# Reshaping a nanobody against a WXG100 protein

The starting design was a 114-residue nanobody, with its three binding loops (CDRs) and part of its framework set against the helices of a WXG100 family type VII secretion target from Novacetimonas.

Target sequence: MTDTTQLVSALEGYITALSRNNGAMEQSFGELERSWRALSMVYHGNGAEQFATMFGGSMRKMQECSAMMNLIQHKLKERLEYLRQLDTPGGA

Starting nanobody: QVQLVESGGGLVQAGGSLRLSCAASGSTFGIYSVGWYRQAPGKQRELVAAITSFGSTDYADSVKGRFTLSRDNAKNTVYLQMNSLKPEDTAVYYCNVQYDKSYWGQGTQVTVSS

Folding the sequences together gives this model.
Amino acid sequence: MTDTTQLVSALEGYITALSRNNGAMEQSFGELERSWRALSMVYHGNGAEQFATMFGGSMRKMQECSAMMNLIQHKLKERLEYLRQLDTPGGA
Amino acid sequence: QVQLVESGGGLVQAGGSLRLSCAASGSTFGIYSVGWYRQAPGKQRELVAAITSFGSTDYADSVKGRFTLSRDNAKNTVYLQMNSLKPEDTAVYYCNVQYDKSYWGQGTQVTVSS
């Protein structure tokens, strides 16, 4: 019973941290995308196209990472709800 | 390779509305930001509205509150809803998608009569 209570508490903390950090990541990369859009309007040529390809590949990987973190968060929230139904702490 | 087709332009009276569409073909429409630009005769092309790959929108001050950008990833289409149109909104409107390079549509004319 103590192990289940400790697991719930740790899981709550991890889910909170995961949600906060994923949101911060999305905000930072969105800001980078806006800056890239502004730069791309004045930066042209073969070098600029090569950098655009690299930037695009990086953004695809970041979107995939964000999607995976959201999926993990969803699955952990389901697990947390299940554990809470099994473990009803007295007067917690 | 991305191909872009704009539609929905036309002639409208001041105060009216139009909805522009930008349909993309290709596998990756929703990965990059999508932007709408406009260019009036004798003026430089300017950004009107953009949406980031994470869904954040930005608008030029001159259109904020009147224009709304949205996307339908299932149809690979971005929409620009333009309300309360003014004669100064008259321009050719271009859709821009950034992926492995910058892709532009051919443009759609919007003319707002006073």
């Amino acid at each position: 019973m103590t192990d289940t209570t400790q697991l719930v508490s740790a899981l709550e903390g991890y889910i909170t941290a995961l949600s906060r950090n994923n949101g911060a990541m999305e905000q930072s990369f969105g800001e980078l995308e806006r800056s890239w859009r502004a730069l791309s309007m004045v930066y042209h040529g073969n070098g600029a196209e090569q950098f655009a390809t690299m930037f695009g590949g990086s953004m695809r990987k970041m979107q995939e990472c964000s999607a995976m973190m959201n999926l993990i968060q969803h699955k952990l929230k389901e697990r947390l709800e299940y554990l809470r139904q099994l473990d009803t702490p007295g007067g917690a | 390779q991305v191909q872009l087709v704009e539609s929905g332009g036309g002639l409208v009276q001041a105060g009216g509305s139009l909805r522009l569409s930008c349909a993309a073909s290709g596998s990756t429409f929703g990965i990059y930001s999508v932007g709408w630009y406009r260019q009036a005769p004798g003026k430089q092309r300017e950004l009107v509205a953009a949406i980031t790959s994470f869904g954040s929108t930005d608008y030029a001050d001159s259109v904020k509150g009147r224009f709304t950008l949205s996307r339908d990833n299932a149809k690979n289409t971005v929409y620009l809803q333009m309300n309360s149109l003014k004669p100064e909104d008259t321009a050719v409107y271009y859709c821009n998608v950034q992926y492995d390079k910058s892709y532009w549509g051919q443009g759609t004319q919007v003319t707002v009569s006073s």

Nothing here was measured; both the structures and the outcomes are computed predictions. Residues are numbered sequentially along each chain, without an antibody numbering scheme.

The nanobody's Ser33, Tyr37 and Asn96 hydrogen-bonded to target Arg37. In CDR2, Asp58 formed a salt bridge with target Arg34, while Phe54 lay against target Glu26, Phe29, Met62 and Gln63. Framework residues Tyr37 and Trp104 met target Met41. Each round changed the nanobody and was compared with the baseline, the best design up to then.

## Round 1: Gly35→Val and Thr52→Ser

With Gly35→Val and Thr52→Ser, predicted binding weakened sharply. Gly35 in CDR1 had only grazed target Arg37, and Thr52 in CDR2 had rested against target Arg34. The variant could not be placed reliably, so its contacts are unknown. Valine adds branched bulk and serine removes a methyl group, and either could have mattered. Both were dropped.

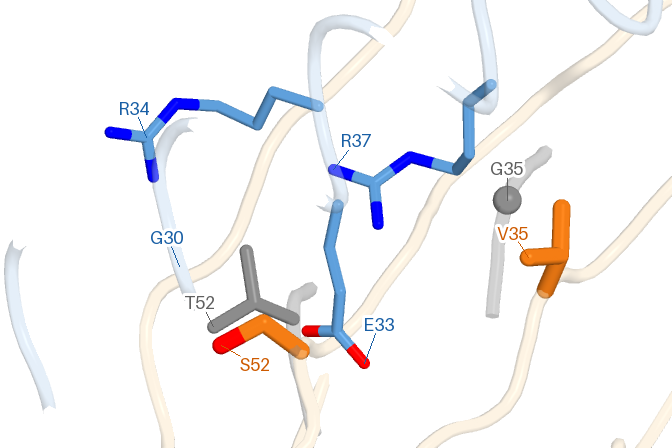
Gly35→Val and Thr52→Ser near target Glu33, Arg34 and Arg37, with old side chains in gray, new ones in orange and target residues in blue. Here and below, any dashes link polar atoms that lie close in one sampled model; the discussion ignores those that don't recur across predictions.

## Round 2: Gly35→Met

The Gly35→Met variant was predicted to bind more loosely than the baseline. Again no dependable pose emerged. Taken with the valine variant, this suggests there was little room for a side chain near target Arg37, even a flexible one. Glycine stayed.

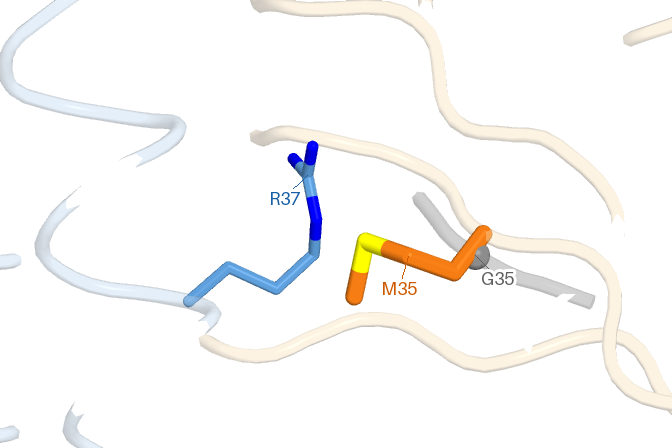
Gly35→Met beside target Arg37.

## Round 3: Asp58→Glu and Asn96→Leu

Predicted affinity for the Asp58→Glu and Asn96→Leu variant went down, and its placement was uncertain. Glutamate keeps the charge that paired Asp58 with target Arg34 but carries it farther out. Leucine cannot make the side-chain hydrogen bond that Asn96, in CDR3, offered target Arg37. Either arginine could have lost a partner, and neither change was kept.

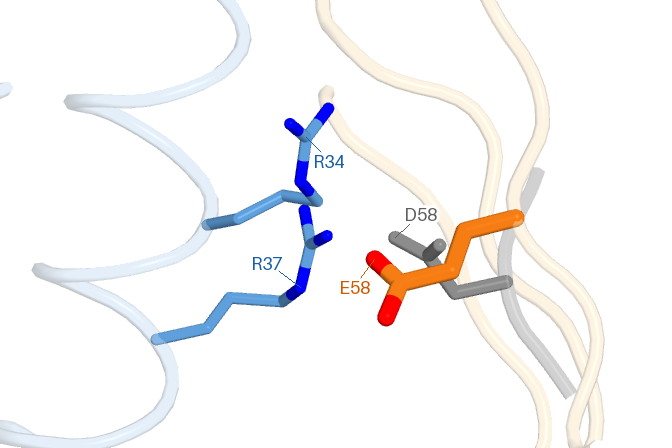
Asp58→Glu with target Arg34 and Arg37.

## Round 4: Tyr99→Thr

Tyr99→Thr was evaluated for its effect on binding, and the prediction was neutral. The CDR3 tyrosine had only brushed target Ala52, Gly56 and Arg60, and threonine just reached Gly56. The ring apparently contributed little, and the baseline stood.

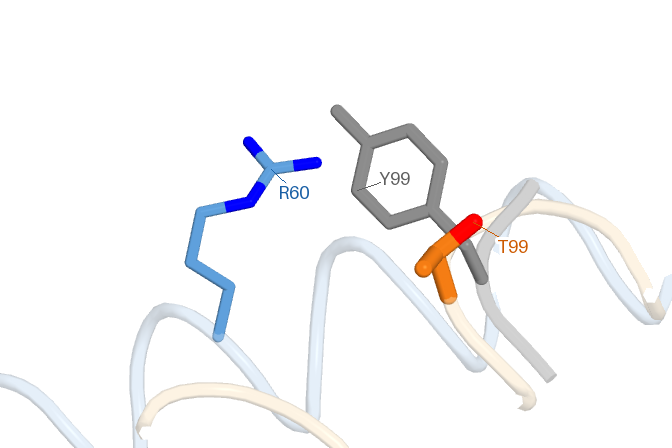
Tyr99→Thr near target Arg60.

## Round 5: Gly30→Ser

For Gly30→Ser, predicted affinity showed no real departure from the baseline. The backbone of this CDR1 glycine had hydrogen-bonded to target Gln63, whereas serine made no lasting contact. Nanobody Phe54 also lost touch with target Met62, and Asp100 lost a backbone hydrogen bond to target Thr53. These contacts seem to have been dispensable here, but the change brought no gain and was left out.

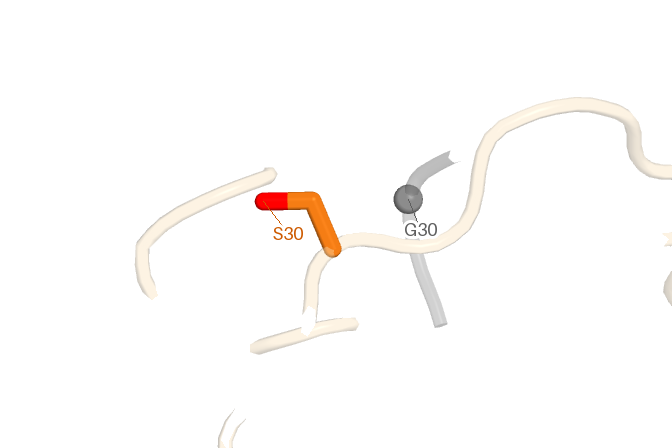
Gly30→Ser, with no target residue close enough to be drawn.

## Round 6: Ile31→Asp and Ser33→Tyr

With Ile31→Asp and Ser33→Tyr, the binder was predicted to hold the target far less firmly. In CDR1, Ile31 had leaned on target Arg60 and Gln63, and Ser33 had hydrogen-bonded to Arg37 through both backbone and side chain. The variant had no trustworthy pose. Tyrosine may have crowded Arg37, or aspartate may have sacrificed useful nonpolar contact. Both were discarded.

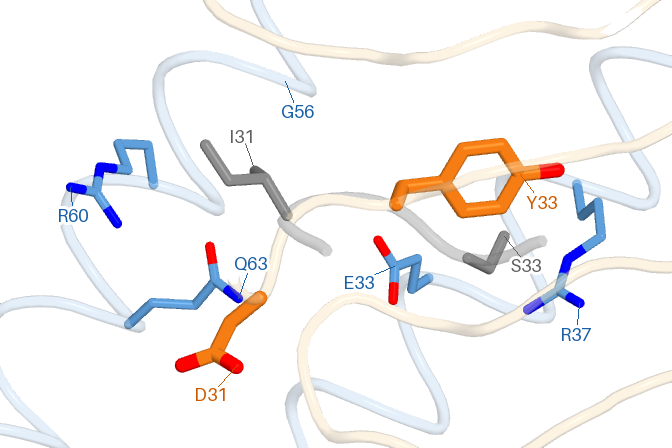
Ile31→Asp and Ser33→Tyr among target Glu33, Arg37, Arg60 and Gln63.

## Round 7: Tyr32→Trp and Asn96→Lys

With Tyr32→Trp and Asn96→Lys, modelled binding weakened. Tyr32 in CDR1 had lain across target Phe55, Gly56 and Met59, and Asn96 had hydrogen-bonded to target Arg37. No reliable pose showed what replaced these contacts. Lysine would put a positive charge beside an arginine, though the larger tryptophan ring could also have been responsible. The baseline stood.

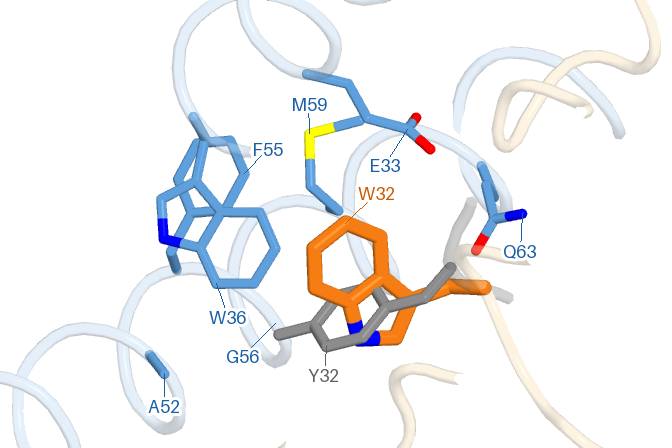
Tyr32→Trp near target Phe55, Gly56 and Met59.

## Round 8: Ser53→Ile

The Ser53→Ile variant was predicted to bind more tightly than the baseline. This CDR2 serine had made side-chain hydrogen bonds to target Glu33 and Gln63. Isoleucine gave them up, kept the backbone bond to Glu33, and settled against Met59, Arg60 and Gln63. Nearby, nanobody Ser33 gained a hydrogen bond to Glu33, while Thr52 lost contact with Arg34.

Methionine and the carbon stems of arginine and glutamine offer nonpolar surface, and covering it was plausibly worth more than the serine's bonds. This variant became the baseline.

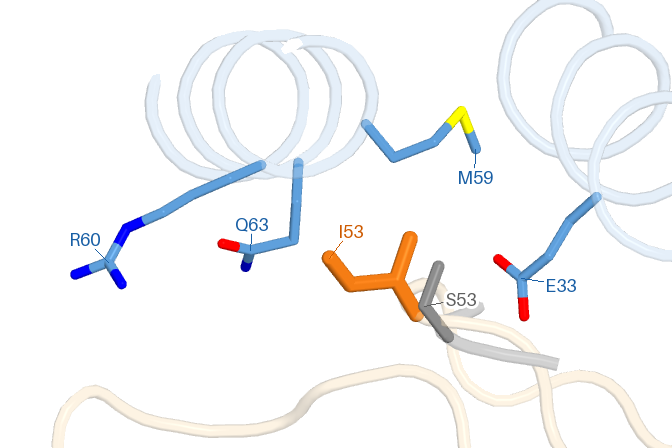
Ser53→Ile with target Glu33, Met59, Arg60 and Gln63.

## Round 9: Tyr32→Trp

Predicted affinity for Tyr32→Trp, now tried alone, went down. In the new baseline Tyr32 had no persistent contact with the target, and tryptophan made none either. The contacts do not explain the decline. Tyrosine stayed.

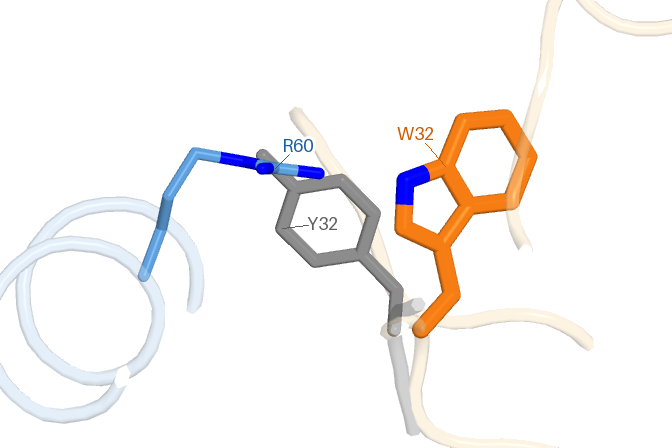
Tyr32→Trp near target Arg60.

## Round 10: Phe54→Gly

When Phe54→Gly was evaluated, the predicted effect on binding was unfavorable. The CDR2 ring had spread across target Glu26, Phe29, Met59, Met62, Gln63 and Ser66, and without it the nanobody could not be placed with confidence. Glycine would leave this partly hydrophobic patch uncovered and might loosen the loop. It was not kept.

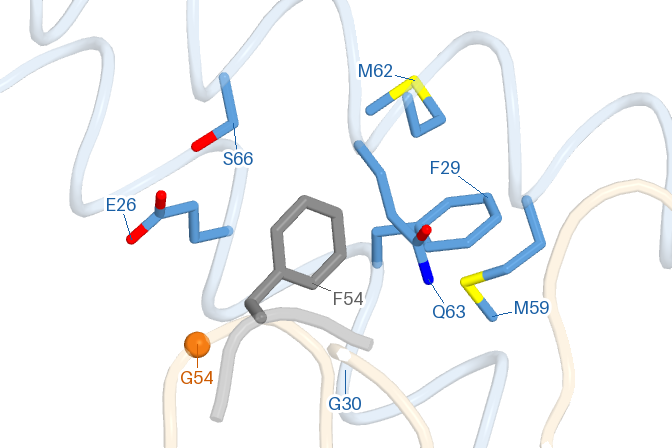
Phe54→Gly facing target Glu26, Phe29, Met59, Met62 and Gln63.

## Round 11: Ser33→Gly and Ile51→Arg

For Ser33→Gly and Ile51→Arg, predicted affinity declined from the baseline. Ser33 had hydrogen-bonded to target Glu33 and Arg37, but glycine only skimmed them. Arg51 in CDR2, like the isoleucine before it, hardly reached Glu33 and formed no salt bridge.

Nanobody Tyr32 gained contact with target Glu33, Phe55 and Gly56, while Arg45 lost target Met41 and Phe54 lost target Phe29. The missing serine bonds are a plausible cause, though the two changes were not separated. Both were dropped.

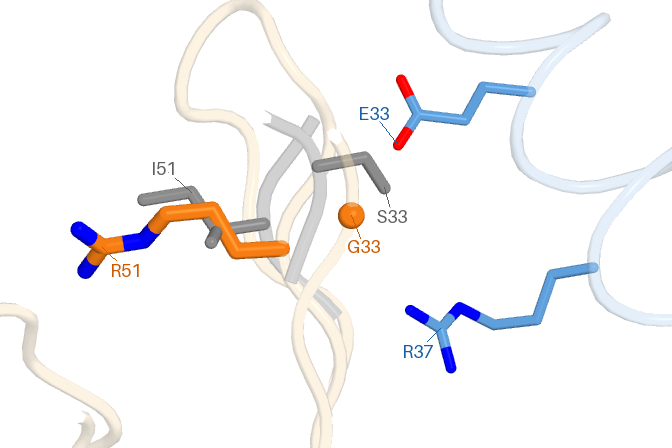
Ser33→Gly and Ile51→Arg near target Glu33 and Arg37.

## Round 12: Thr52→Tyr and Phe54→Val

With Thr52→Tyr and Phe54→Val, the binder was predicted to hold the target more firmly. Thr52 had touched target Gly30 and Glu33, and tyrosine lay along Glu33 and Arg34, whose long side chains can support an aromatic ring. Valine kept only Phe29 from the phenylalanine's broad footprint but added a backbone hydrogen bond to Glu33.

The neighbors adjusted too. Nanobody Ile31 gained a backbone bond to target Arg60, and Ile53 traded contact with Gln63 for Glu33 and Gly56. Ser33 lost its bond to Glu33, and Arg45 left Met41. CDR2 seems to have reseated, with neither change earning the credit alone. Both entered the baseline.

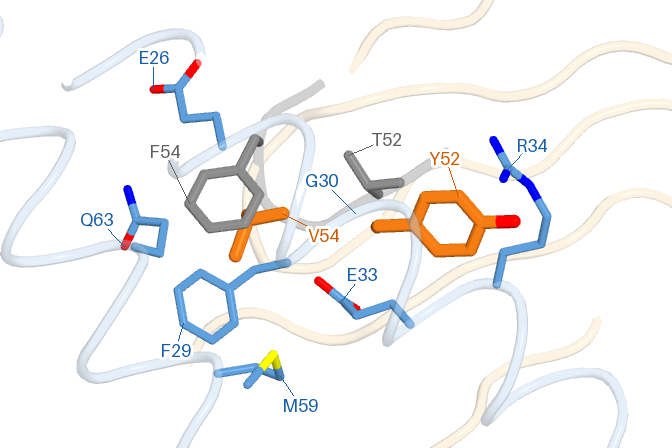
Thr52→Tyr and Phe54→Val with target Phe29, Glu33 and Arg34.

## Round 13: Tyr52→Thr and Ile53→Ser

With Tyr52→Thr and Ile53→Ser, predicted binding fell steeply, and no dependable pose remained. Tyr52 had covered target Glu33 and Arg34, and Ile53 had reached Glu33, Gly56, Met59 and Arg60. Restoring the original residues left the starting design with only Phe54→Val, suggesting that valine needed one or both of its larger neighbors. The baseline stood.

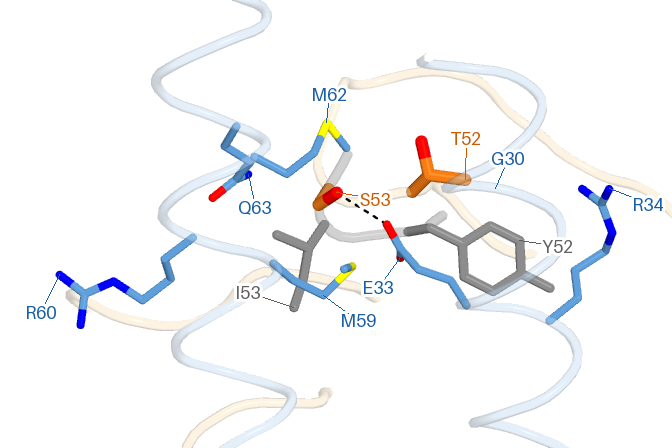
Tyr52→Thr and Ile53→Ser near target Glu33, Arg34, Met59 and Arg60.

## Round 14: Val54→Ile and Asp100→His

The variant with Val54→Ile and Asp100→His was predicted to bind more tightly than the baseline. Isoleucine kept valine's contact with target Phe29 and its backbone bond to Glu33, and extended to Glu26, Met62 and Gln63. In CDR3, histidine only grazed target Glu49, Ala52 and Thr53, as aspartate had.

The contacts point toward better filling at position 54, although removing a negative charge near Glu49 could also have helped. Both changes were carried forward.

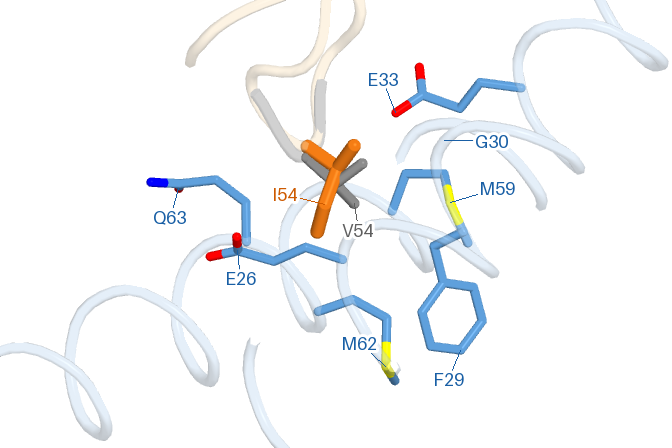
Val54→Ile among target Glu26, Phe29, Glu33, Met62 and Gln63.

## Round 15: Ile53→Lys and Tyr99→Arg

Predicted affinity for the Ile53→Lys and Tyr99→Arg variant went down sharply, and its pose was unreliable. Ile53 had nestled against target Glu33, Met59 and Arg60, while Tyr99 had lightly touched Ala52 and Arg60. Both replacements would bring positive charge near Arg60, and lysine would also displace a branched hydrophobic side chain. Their separate effects are unknown, and neither was kept.

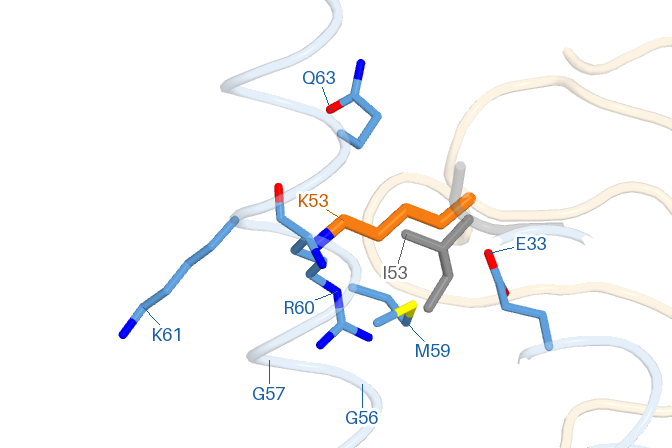
Ile53→Lys, laid onto the earlier design's pose, near target Glu33, Met59 and Arg60.

## Round 16: His100→Ser

His100→Ser was evaluated next, and the predicted effect on binding was neutral. Serine made the same glancing contacts with target Glu49, Ala52 and Thr53, so the histidine ring appeared to add nothing special. The baseline retained histidine.

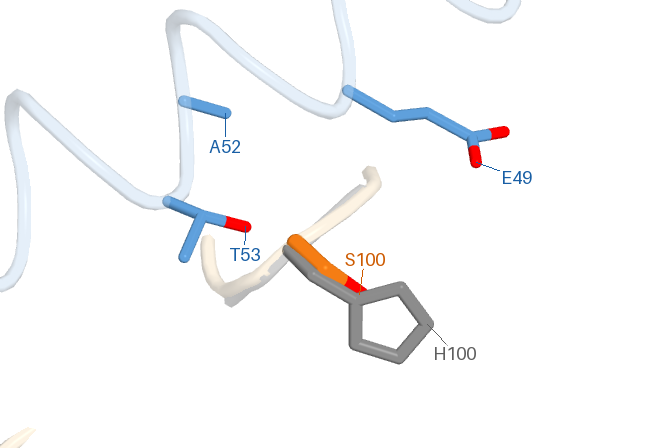
His100→Ser near target Glu49, Ala52 and Thr53.

## Round 17: Ile54→Phe

For Ile54→Phe, predicted affinity showed a large decline from the baseline. The ring still met target Glu26, Phe29, Met62 and Gln63, and added Ser66, but the backbone bond to Glu33 disappeared. Nanobody Ile31 lost its backbone bond to target Arg60, Ile53 shifted from Arg60 to Gln63, and Leu47 lost contact with Arg37.

Phenylalanine had served in earlier baselines, but alongside Tyr52 its bulk may have kept the loop from seating closely. Isoleucine stayed.

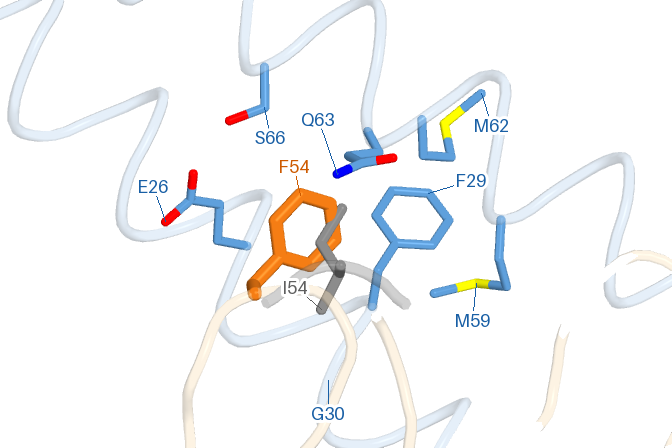
Ile54→Phe with target Glu26, Phe29, Met62, Gln63 and Ser66.

## The final design

The best design came from round 14 and carried Thr52→Tyr, Ser53→Ile, Phe54→Ile and Asp100→His. It was predicted to bind far better than the start, with moderate confidence in the modelled interface.

Final nanobody: QVQLVESGGGLVQAGGSLRLSCAASGSTFGIYSVGWYRQAPGKQRELVAAIYIIGSTDYADSVKGRFTLSRDNAKNTVYLQMNSLKPEDTAVYYCNVQYHKSYWGQGTQVTVSS

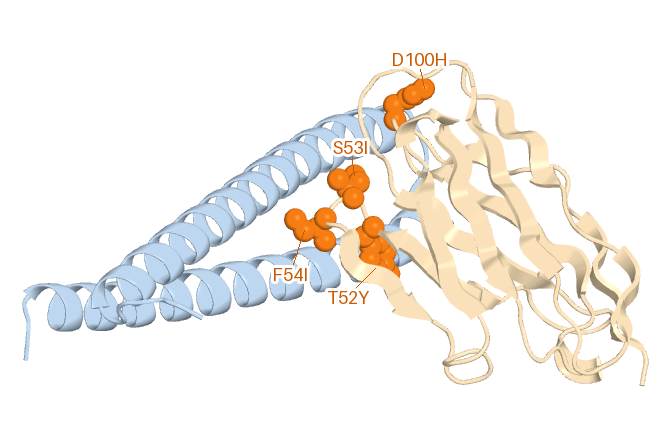
The final complex, with the target in pale blue, the binder in pale orange and the side chains that differ from the start as orange spheres.

## What this target wants from a binder

The predictions favor a CDR2 that covers nonpolar surface while its backbone, at positions 53 and 54, hydrogen-bonds to target Glu33. The preferred combination was tyrosine at 52 along target Glu33 and Arg34, isoleucine at 53 against Met59 and Arg60, and isoleucine at 54 over Phe29 and Met62. Position 54 appeared to need a medium, branched hydrophobic side chain once Tyr52 was present.

They also favor keeping the polar partners: nanobody Ser33, Tyr37 and Asn96 for target Arg37, Asp58 for Arg34, and Gln98 for Ser40. Nanobody Ile31 supplied a backbone bond to target Arg60, Lys101 met Glu49, and framework Leu47 and Trp104 rested on Arg37 and Met41. Much of this evidence is indirect, since these residues were changed only in pairs or not at all.

The models argue against bulk at nanobody position 35, tryptophan at 32, glycine at 54, and phenylalanine at 54 beside Tyr52. Less certainly, they disfavor new positive charges near target Arg37 and Arg60. Positions 30, 99 and 100 each tolerated a small polar residue with little change in predicted binding.